Minibinder substitutions against an alphaproteobacterial nucleotidyltransferase

The surface this binder covers includes a helix rich in leucine and alanine and, beside it, a more polar patch bearing arginines. It belongs to a nucleotidyltransferase family protein from Alphaproteobacteria. The 66-residue minibinder sets two helices against the target helix and runs its N-terminal loop across the polar patch. All structures and binding outcomes here are predicted, and none is measured.

Target sequence: MTPETLRRLLADDPAFRAPLQALHRLGLPDAWIGAGFVRNAVWDALHGRTPLPQPDSDLDVVFHGPGDATAEPLLEARLHALAPGLAWSVRDQGRMHRRHGDAPYRDTADALCHWTETATAIATRLDTAGQVELLAPLGLEDLFGLVLRPTPVAAADPVRLAAFHARIEGRGWLRRWPRLRLTADAPPAPAPSPSACAPSPAGRSSRPTG

Starting binder: MIPPDLLFDDFDGLSPAPTPEQRDRLARRRALLEQIGREILDGTLPLEHEAIEKRADGGRKKYKRR

Predicted complex (target, then binder):
């Protein structure tokens, strides 16, 4: 699997292209389809299966807006009209930092850096020319290498590291994709490619006092 | 404006499992948004932000587009 092969898969199969076209038609800035949409497709292909988005799996649209929750349900309704029968989920990353005690995210790429697995912190969209664009702020090496690795943020936070392990166990990923390897079973990771993930100064975490 | 059922924000899937009340609200939210999507798709509701917001707010009149 290469980035070009992945882009071709997403562009050429109507099951992947149609959700991307629906999102593109909205014209929503810094908006991507992420998480399992790309991850599951690659893992299926690397296990010799035909990749298919599942109708009952969440289709996670993420964008970076003003942090006001009022747009999310309206955008979901529009997506149900543009591409019915899919489990659309829209979340403004401009508000999601509060749920995790993070500093505000700078953009969608920064939000992805705070997710639990490097292979999940990947998203895609159509660019203005209608071509598939990949967003991979932590690189594609772990995804293509079938490596389950916590993101640096998740590895450094016991709560998020616990969520990393709980997600793998609870979703049955090692049973569904038996070639996946946890980082303890894989060679040391190569140095990551340069990415959009710049560490933010920890300036937003504070303890309230009564 | 937007009904409270559509605005609760503890949905994200990275949190602990939703409570039964949250699960019921999520299910009602999804059913409403799917119904609004069907009305847009069949042409009884315009694909515009204001029309969708008013429909979600429970307004009695729907926008019509030809």
């Amino acid at each position: 699997m290469t980035p070009e092969t992945l882009r071709r898969l997403l562009a050429d199969d109507p099951a992947f292209r149609a959700p991307l076209q629906a999102l593109h038609r909205l014209g929503l800035p810094d908006a991507w389809i992420g998480a399992g949409f790309v991850r599951n497709a690659v893992w299926d292909a690397l296990h010799g299966r035909t990749p298919l988005p599942q109708p009952d799996s969440d289709l996670d649209v993420v964008f970076h807006g003003p942090g006001d929750a009022t747009a999310e349900p309206l955008l979901e309704a529009r997506l149900h009209a543009l591409a019915p029968g899919l489990a659309w989920s829209v979340r403004d990353q401009g508000r999601m930092h509060r749920r995790h005690g993070d500093a505000p995210y700078r953009d969608t790429a920064d939000a992805l850096c705070h997710w639990t697995e490097t292979a999940t912190a990947i998203a895609t969209r159509l660019d203005t020319a209608g071509q598939v664009e990949l967003l991979a702020p932590l690189g594609l090496e772990d995804l293509f290498g079938l490596v389950l690795r916590p993101t640096p943020v998740a590895a450094a936070d016991p709560v998020r590291l616990a969520a990393f392990h709980a997600r793998i166990e609870g979703r049955g990923w090692l049973r569904r994709w038996p070639r996946l390897r946890l980082t303890a079973d894989a060679p040391p990771a190569p140095a990551p490619s340069p990415s959009a993930c710049a560490p933010s100064p920890a300036g937003r975490s504070s303890r309230p006092t009564g | 404006m937007i009904p409270p059922d559509l605005l609760f924000d503890d949905f994200d899937g990275l949190s602990p499992a939703p409570t039964p009340e949250q699960r019921d609200r999520l299910a009602r939210r999804r059913a409403l948004l799917e119904q609004i999507g069907r009305e847009i798709l069949d042409g009884t509701l315009p694909l515009e932000h204001e029309a969708i917001e008013k429909r979600a707010d429970g307004g009695r009149k729907k926008y019509k587009r030809r």

Each mutant is made from and compared with the working design, the best so far. R30M replaces Arg30 in the binder's first helix, which rests against target Ala87. Introduced into this binder, it is a predicted setback for binding and is dropped. The mutant cannot be placed reliably on the target, so loss of the positive charge is only a possible cause.

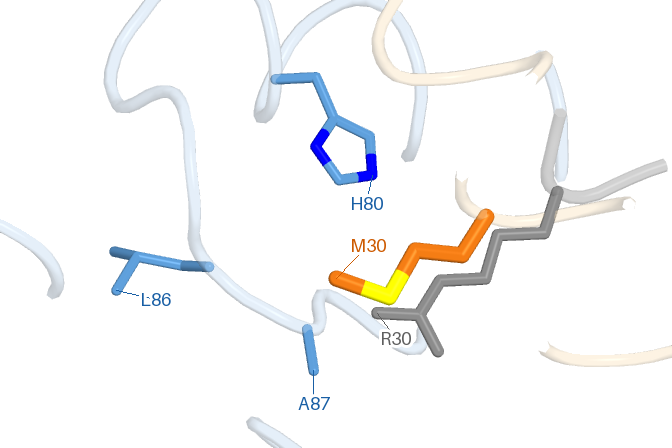
R30M near target His80, Leu86 and Ala87, with the old side chain gray, the new one orange and target residues blue. These views use one predicted model apiece and draw its polar contacts as dashes; the description keeps to bonds found in a majority of the models.

R30L puts a branched hydrophobic residue at the same spot beside target Ala87. Modelled binding deteriorates sharply, and Arg30 stays. Again there is no trustworthy pose, but both results suggest that nonpolar contact cannot stand in for arginine.

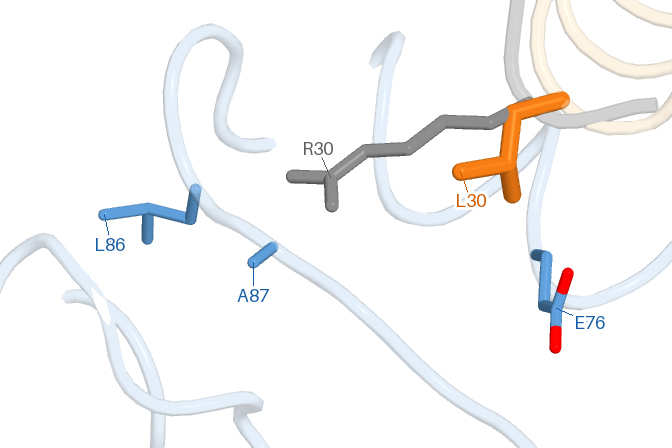
R30L near target Glu76, Leu86 and Ala87.

D12E lengthens a loop aspartate that touches target Met96, while L33S shrinks a first-helix leucine lying on target Pro73 and Glu76. The pair is predicted to far outperform the working design and is carried forward. Binder Glu12 forms salt bridges with target Arg39 and Arg171 and a backbone hydrogen bond to Arg167, despite sitting near the like-charged Asp60. Binder Ser33 hydrogen-bonds to target Glu76 and the Pro73 backbone. The acid's longer reach and the new hydroxyl may both help, but their effects cannot be separated.

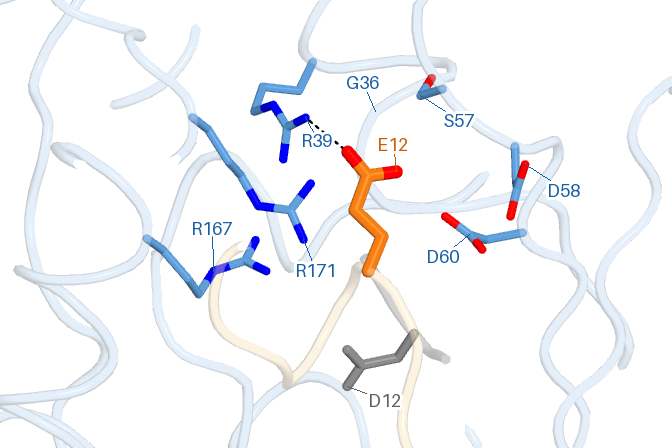
D12E, with the old binder overlaid on the new pose, among target Arg39, Asp60, Arg167 and Arg171.

E53L changes a second-helix glutamate with no consistent target contact. The computed effect is favorable for binding, and the substitution is kept. Leu53 meets target Gly27 and Leu28, probably giving this helix a nonpolar foothold that a carboxylate could not.

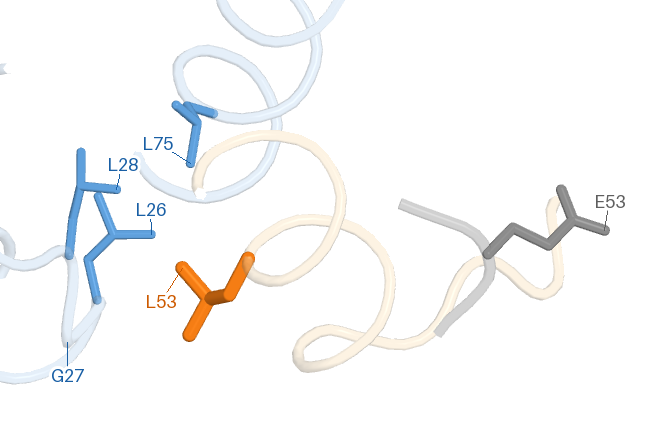
E53L, with the old binder overlaid on the new pose, beside target Leu26, Gly27, Leu28 and Leu75.

I2L and L7M alter the binder's N-terminal loop, where Ile2 touches target Thr70, Pro73 and Leu74, and Leu7 touches target Ala69, Thr70 and Pro73. Together they are a large predicted setback and are discarded. Leu2 no longer reaches target Leu74, while Met7 keeps the same partners. Exact side-chain shape may matter here, though such modest contact changes hardly explain the size of the drop.

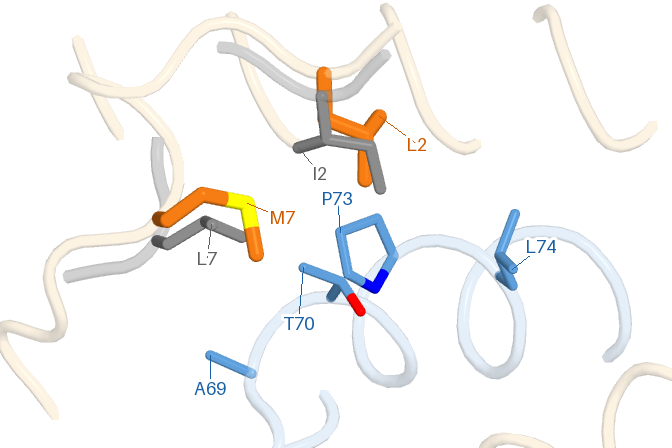
I2L and L7M against target Ala69, Thr70, Pro73 and Leu74.

D57L replaces a second-helix aspartate that only grazes target Pro66. Predicted binding improves, and this mutant becomes the working design. Leu57 nestles against target Leu26, Leu28 and Leu75, a hydrophobic cluster that presumably suits leucine better than a charged group.

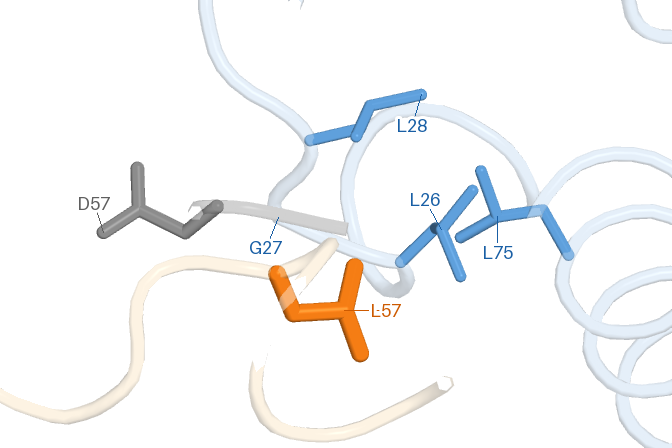
D57L, with the old binder overlaid on the new pose, beside target Leu26, Leu28 and Leu75.

S33M and L41V both fall in the first helix, where Ser33 hydrogen-bonds to target Pro73 and Glu76 and Leu41 leans on target Ala81. The pair underperforms the working design in the prediction and is set aside. Met33 lies against target Glu76 and His80 without the serine's hydrogen bonds, and Val41 scarcely reaches target Ala81. Either loss could be responsible.

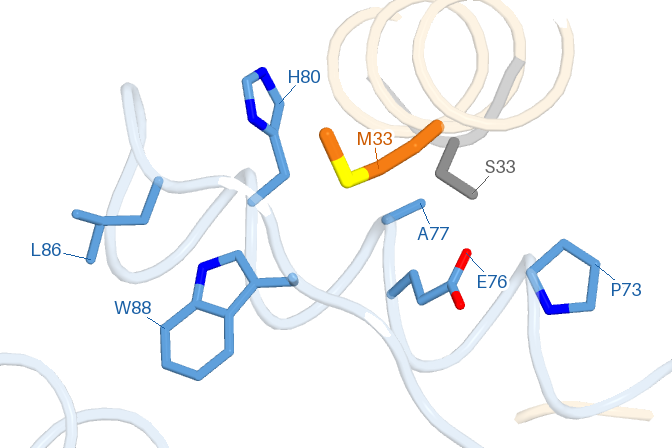
S33M near target Pro73, Glu76, Ala77 and His80.

S15N changes a loop serine with backbone hydrogen bonds to target Arg167 and Arg171, and L53F enlarges a leucine now lying on target Leu74, Leu75 and Arg78. The computed effect is strongly unfavorable, so neither is kept. Asn15 retains the backbone bonds. Phe53 contacts target Leu26, Leu75 and Arg78, while binder Leu57 loses its hold on Leu26 and Leu75. The ring may crowd out its neighbor, although S15N could also contribute.

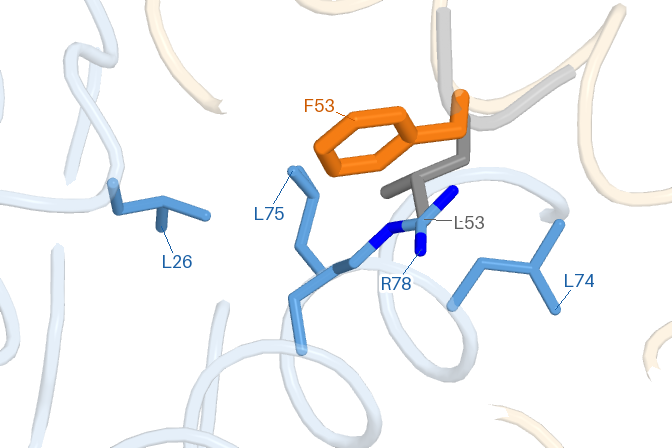
L53F among target Leu26, Leu74, Leu75 and Arg78.

K62R exchanges a lysine in the binder's C-terminal loop that has no stable target partner. It is predicted to be a neutral change and is not adopted. Arg62 finds no partner either, which likely explains the result.

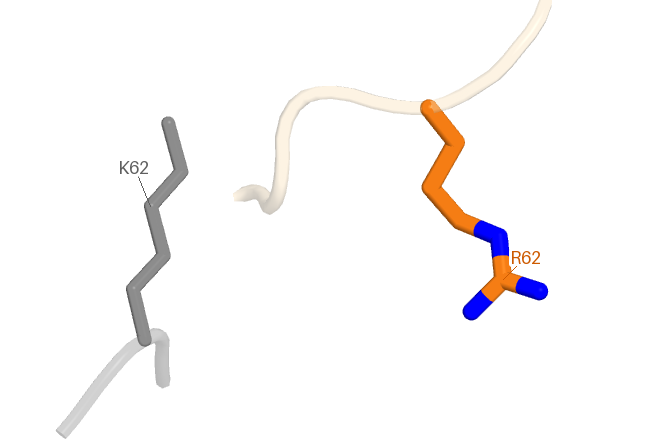
K62R, with the old binder overlaid on the new pose and no target residue near enough to draw.

F11Y adds a hydroxyl to a loop phenylalanine that sits against target Asp60, Val62 and Arg91. Modelled binding remains comparable, and Phe11 stays. Tyr11 touches target Arg91 and Trp115, suggesting that the site accommodates either ring.

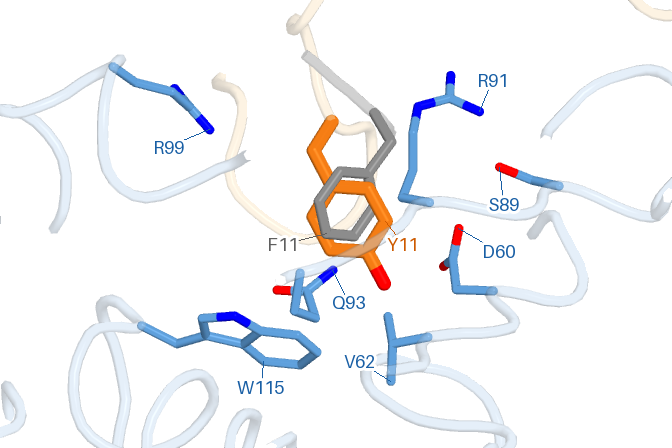
F11Y among target Asp60, Val62, Arg91 and Trp115.

E34Y replaces a first-helix glutamate resting on target His80. The mutant is predicted to match the working design, which is left unchanged. Tyr34 rests on the same histidine, so this contact apparently needs no negative charge.

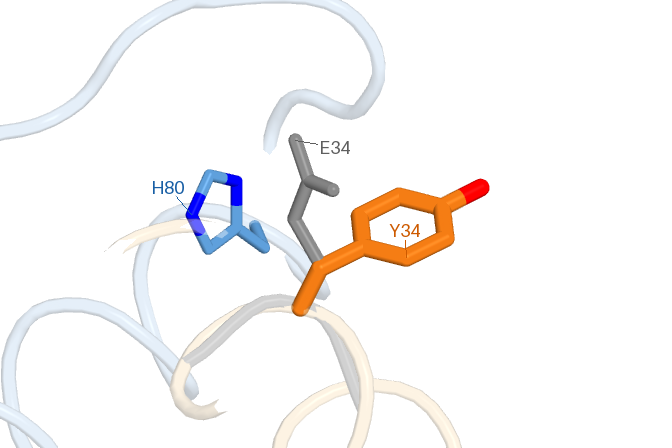
E34Y beside target His80.

G13N adds a side chain to a loop glycine with backbone hydrogen bonds to target Asp60 and Arg167. The computed effect is neutral, and Gly13 remains. Asn13 only brushes target Arg99 and Arg167, but binder Glu12 regains a salt bridge to target Arg39, perhaps offsetting the lost bonds.

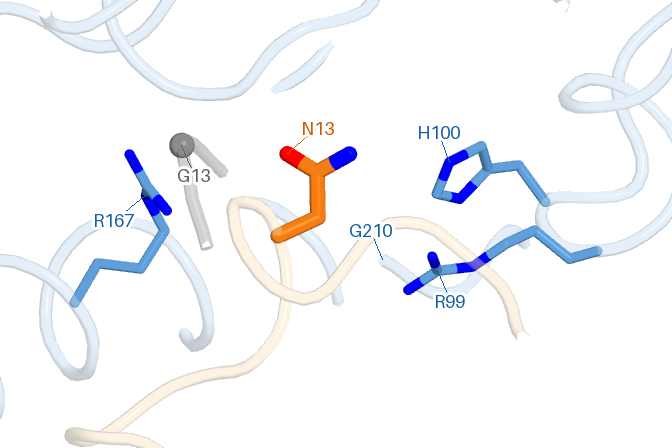
G13N, with the old binder overlaid on the new pose, near target Arg99, His100 and Arg167.

R30K swaps the binder arginine beside target Ala87 for another basic residue. This is a neutral change for predicted binding, and Arg30 is retained. Lys30 forms a salt bridge with target Asp58. Set against methionine and leucine, which were tried in the starting binder, this suggests that positive charge is what counts here.

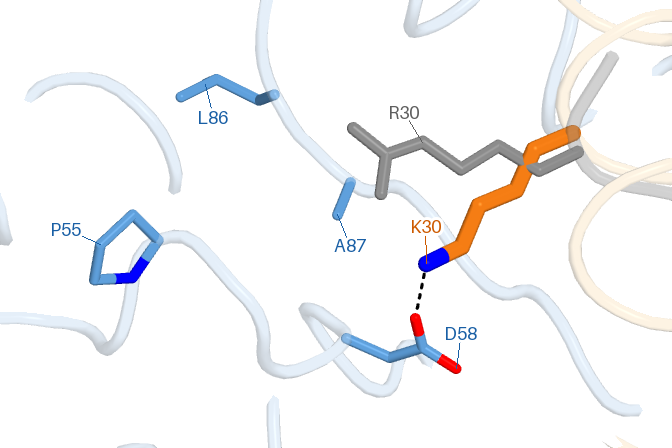
R30K near target Pro55, Asp58, Leu86 and Ala87.

I52V trims a second-helix isoleucine in contact with target Ala71 and Leu74. Expected binding remains comparable, and the substitution is not taken up. Val52 reaches both residues, so the extra carbon seems dispensable.

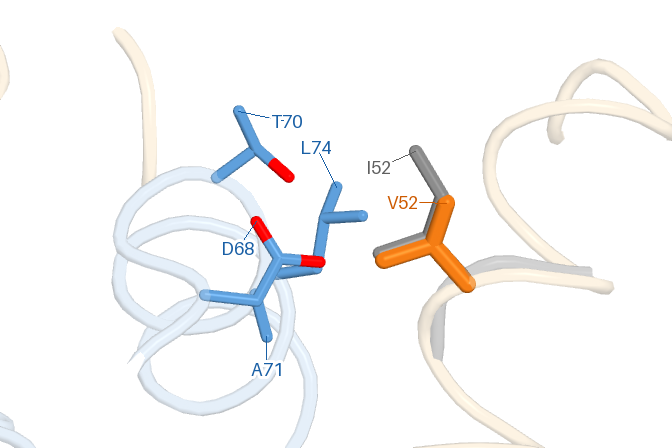
I52V beside target Ala71 and Leu74.

K61F replaces a lysine in the C-terminal loop that makes no lasting target contact. The mutant is predicted to outperform the working design and takes its place. Phe61 lies against target Arg78, where an aromatic ring can plausibly make a cation–π or nonpolar contact and a lysine would meet a like charge. Farther away, binder Asp9 and Glu12 gain salt bridges to target Arg99 and Arg39, respectively, which may also help.

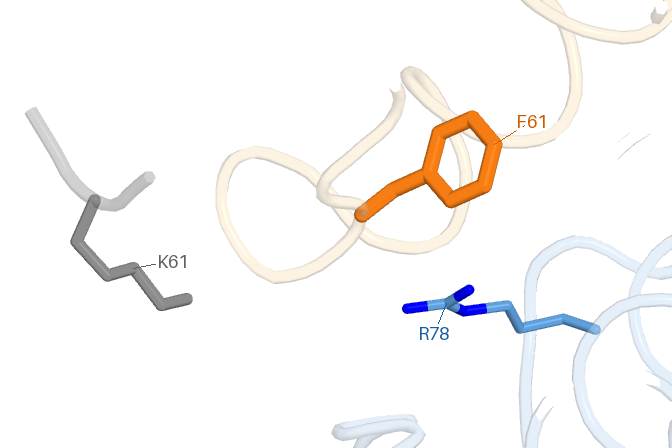
K61F, with the old binder overlaid on the new pose, beside target Arg78.

L7F enlarges the loop leucine that covers target Ala69, Thr70 and Pro73. The computed effect is unfavorable, and Leu7 stays. Phe7 covers the same residues, but binder Asp9 loses its salt bridge to target Arg99. As may also be true of methionine, a different shape here could seat the loop less well.

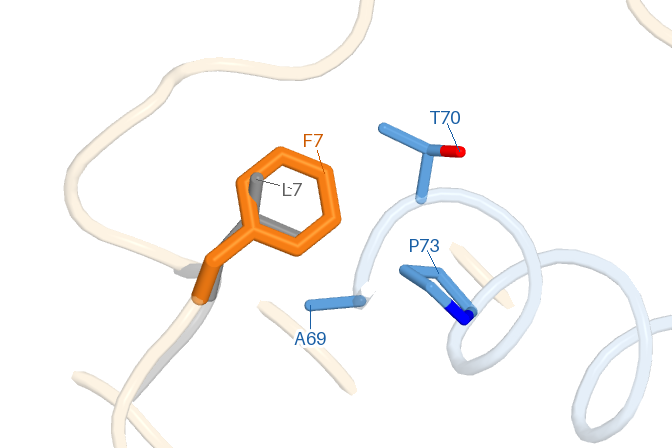
L7F against target Ala69, Thr70 and Pro73.

The best design overall carries D12E, L33S, E53L, D57L and K61F. It is predicted to bind far better than the starting binder, and its interface is modelled with confidence.

Final binder: MIPPDLLFDDFEGLSPAPTPEQRDRLARRRALSEQIGREILDGTLPLEHEAILKRALGGRFKYKRR

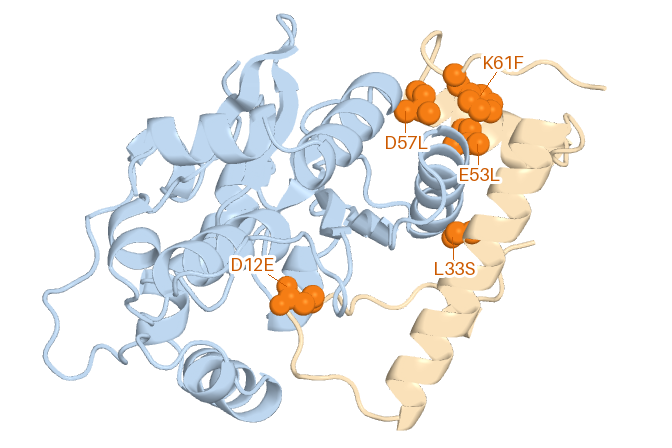
The whole final complex, with the target pale blue, the binder pale orange and side chains that differ from the start as orange spheres.

Against this target, the predictions favor a hydrophobic face on the binder's second helix and tail: leucines at 53 and 57 for the patch formed by target Leu26, Leu28, Leu74 and Leu75, isoleucine or valine at 52, and phenylalanine at 61 for target Arg78. On the first helix they favor arginine or lysine at 30, near target Asp58, while 34 accepts glutamate or tyrosine. A small polar serine at 33, facing target Glu76, and a glutamate at 12, reaching target Arg39 and Arg171, are favored as a pair. The N-terminal loop also holds on through backbone hydrogen bonds, acids at 9 and 10 facing target Arg99, and an aromatic ring at 11.

The predictions disfavor methionine or leucine at binder position 30 and phenylalanine at 7. They also argue against I2L with L7M, S33M with L41V, and S15N with L53F, though in each pair the cost cannot be assigned to one substitution.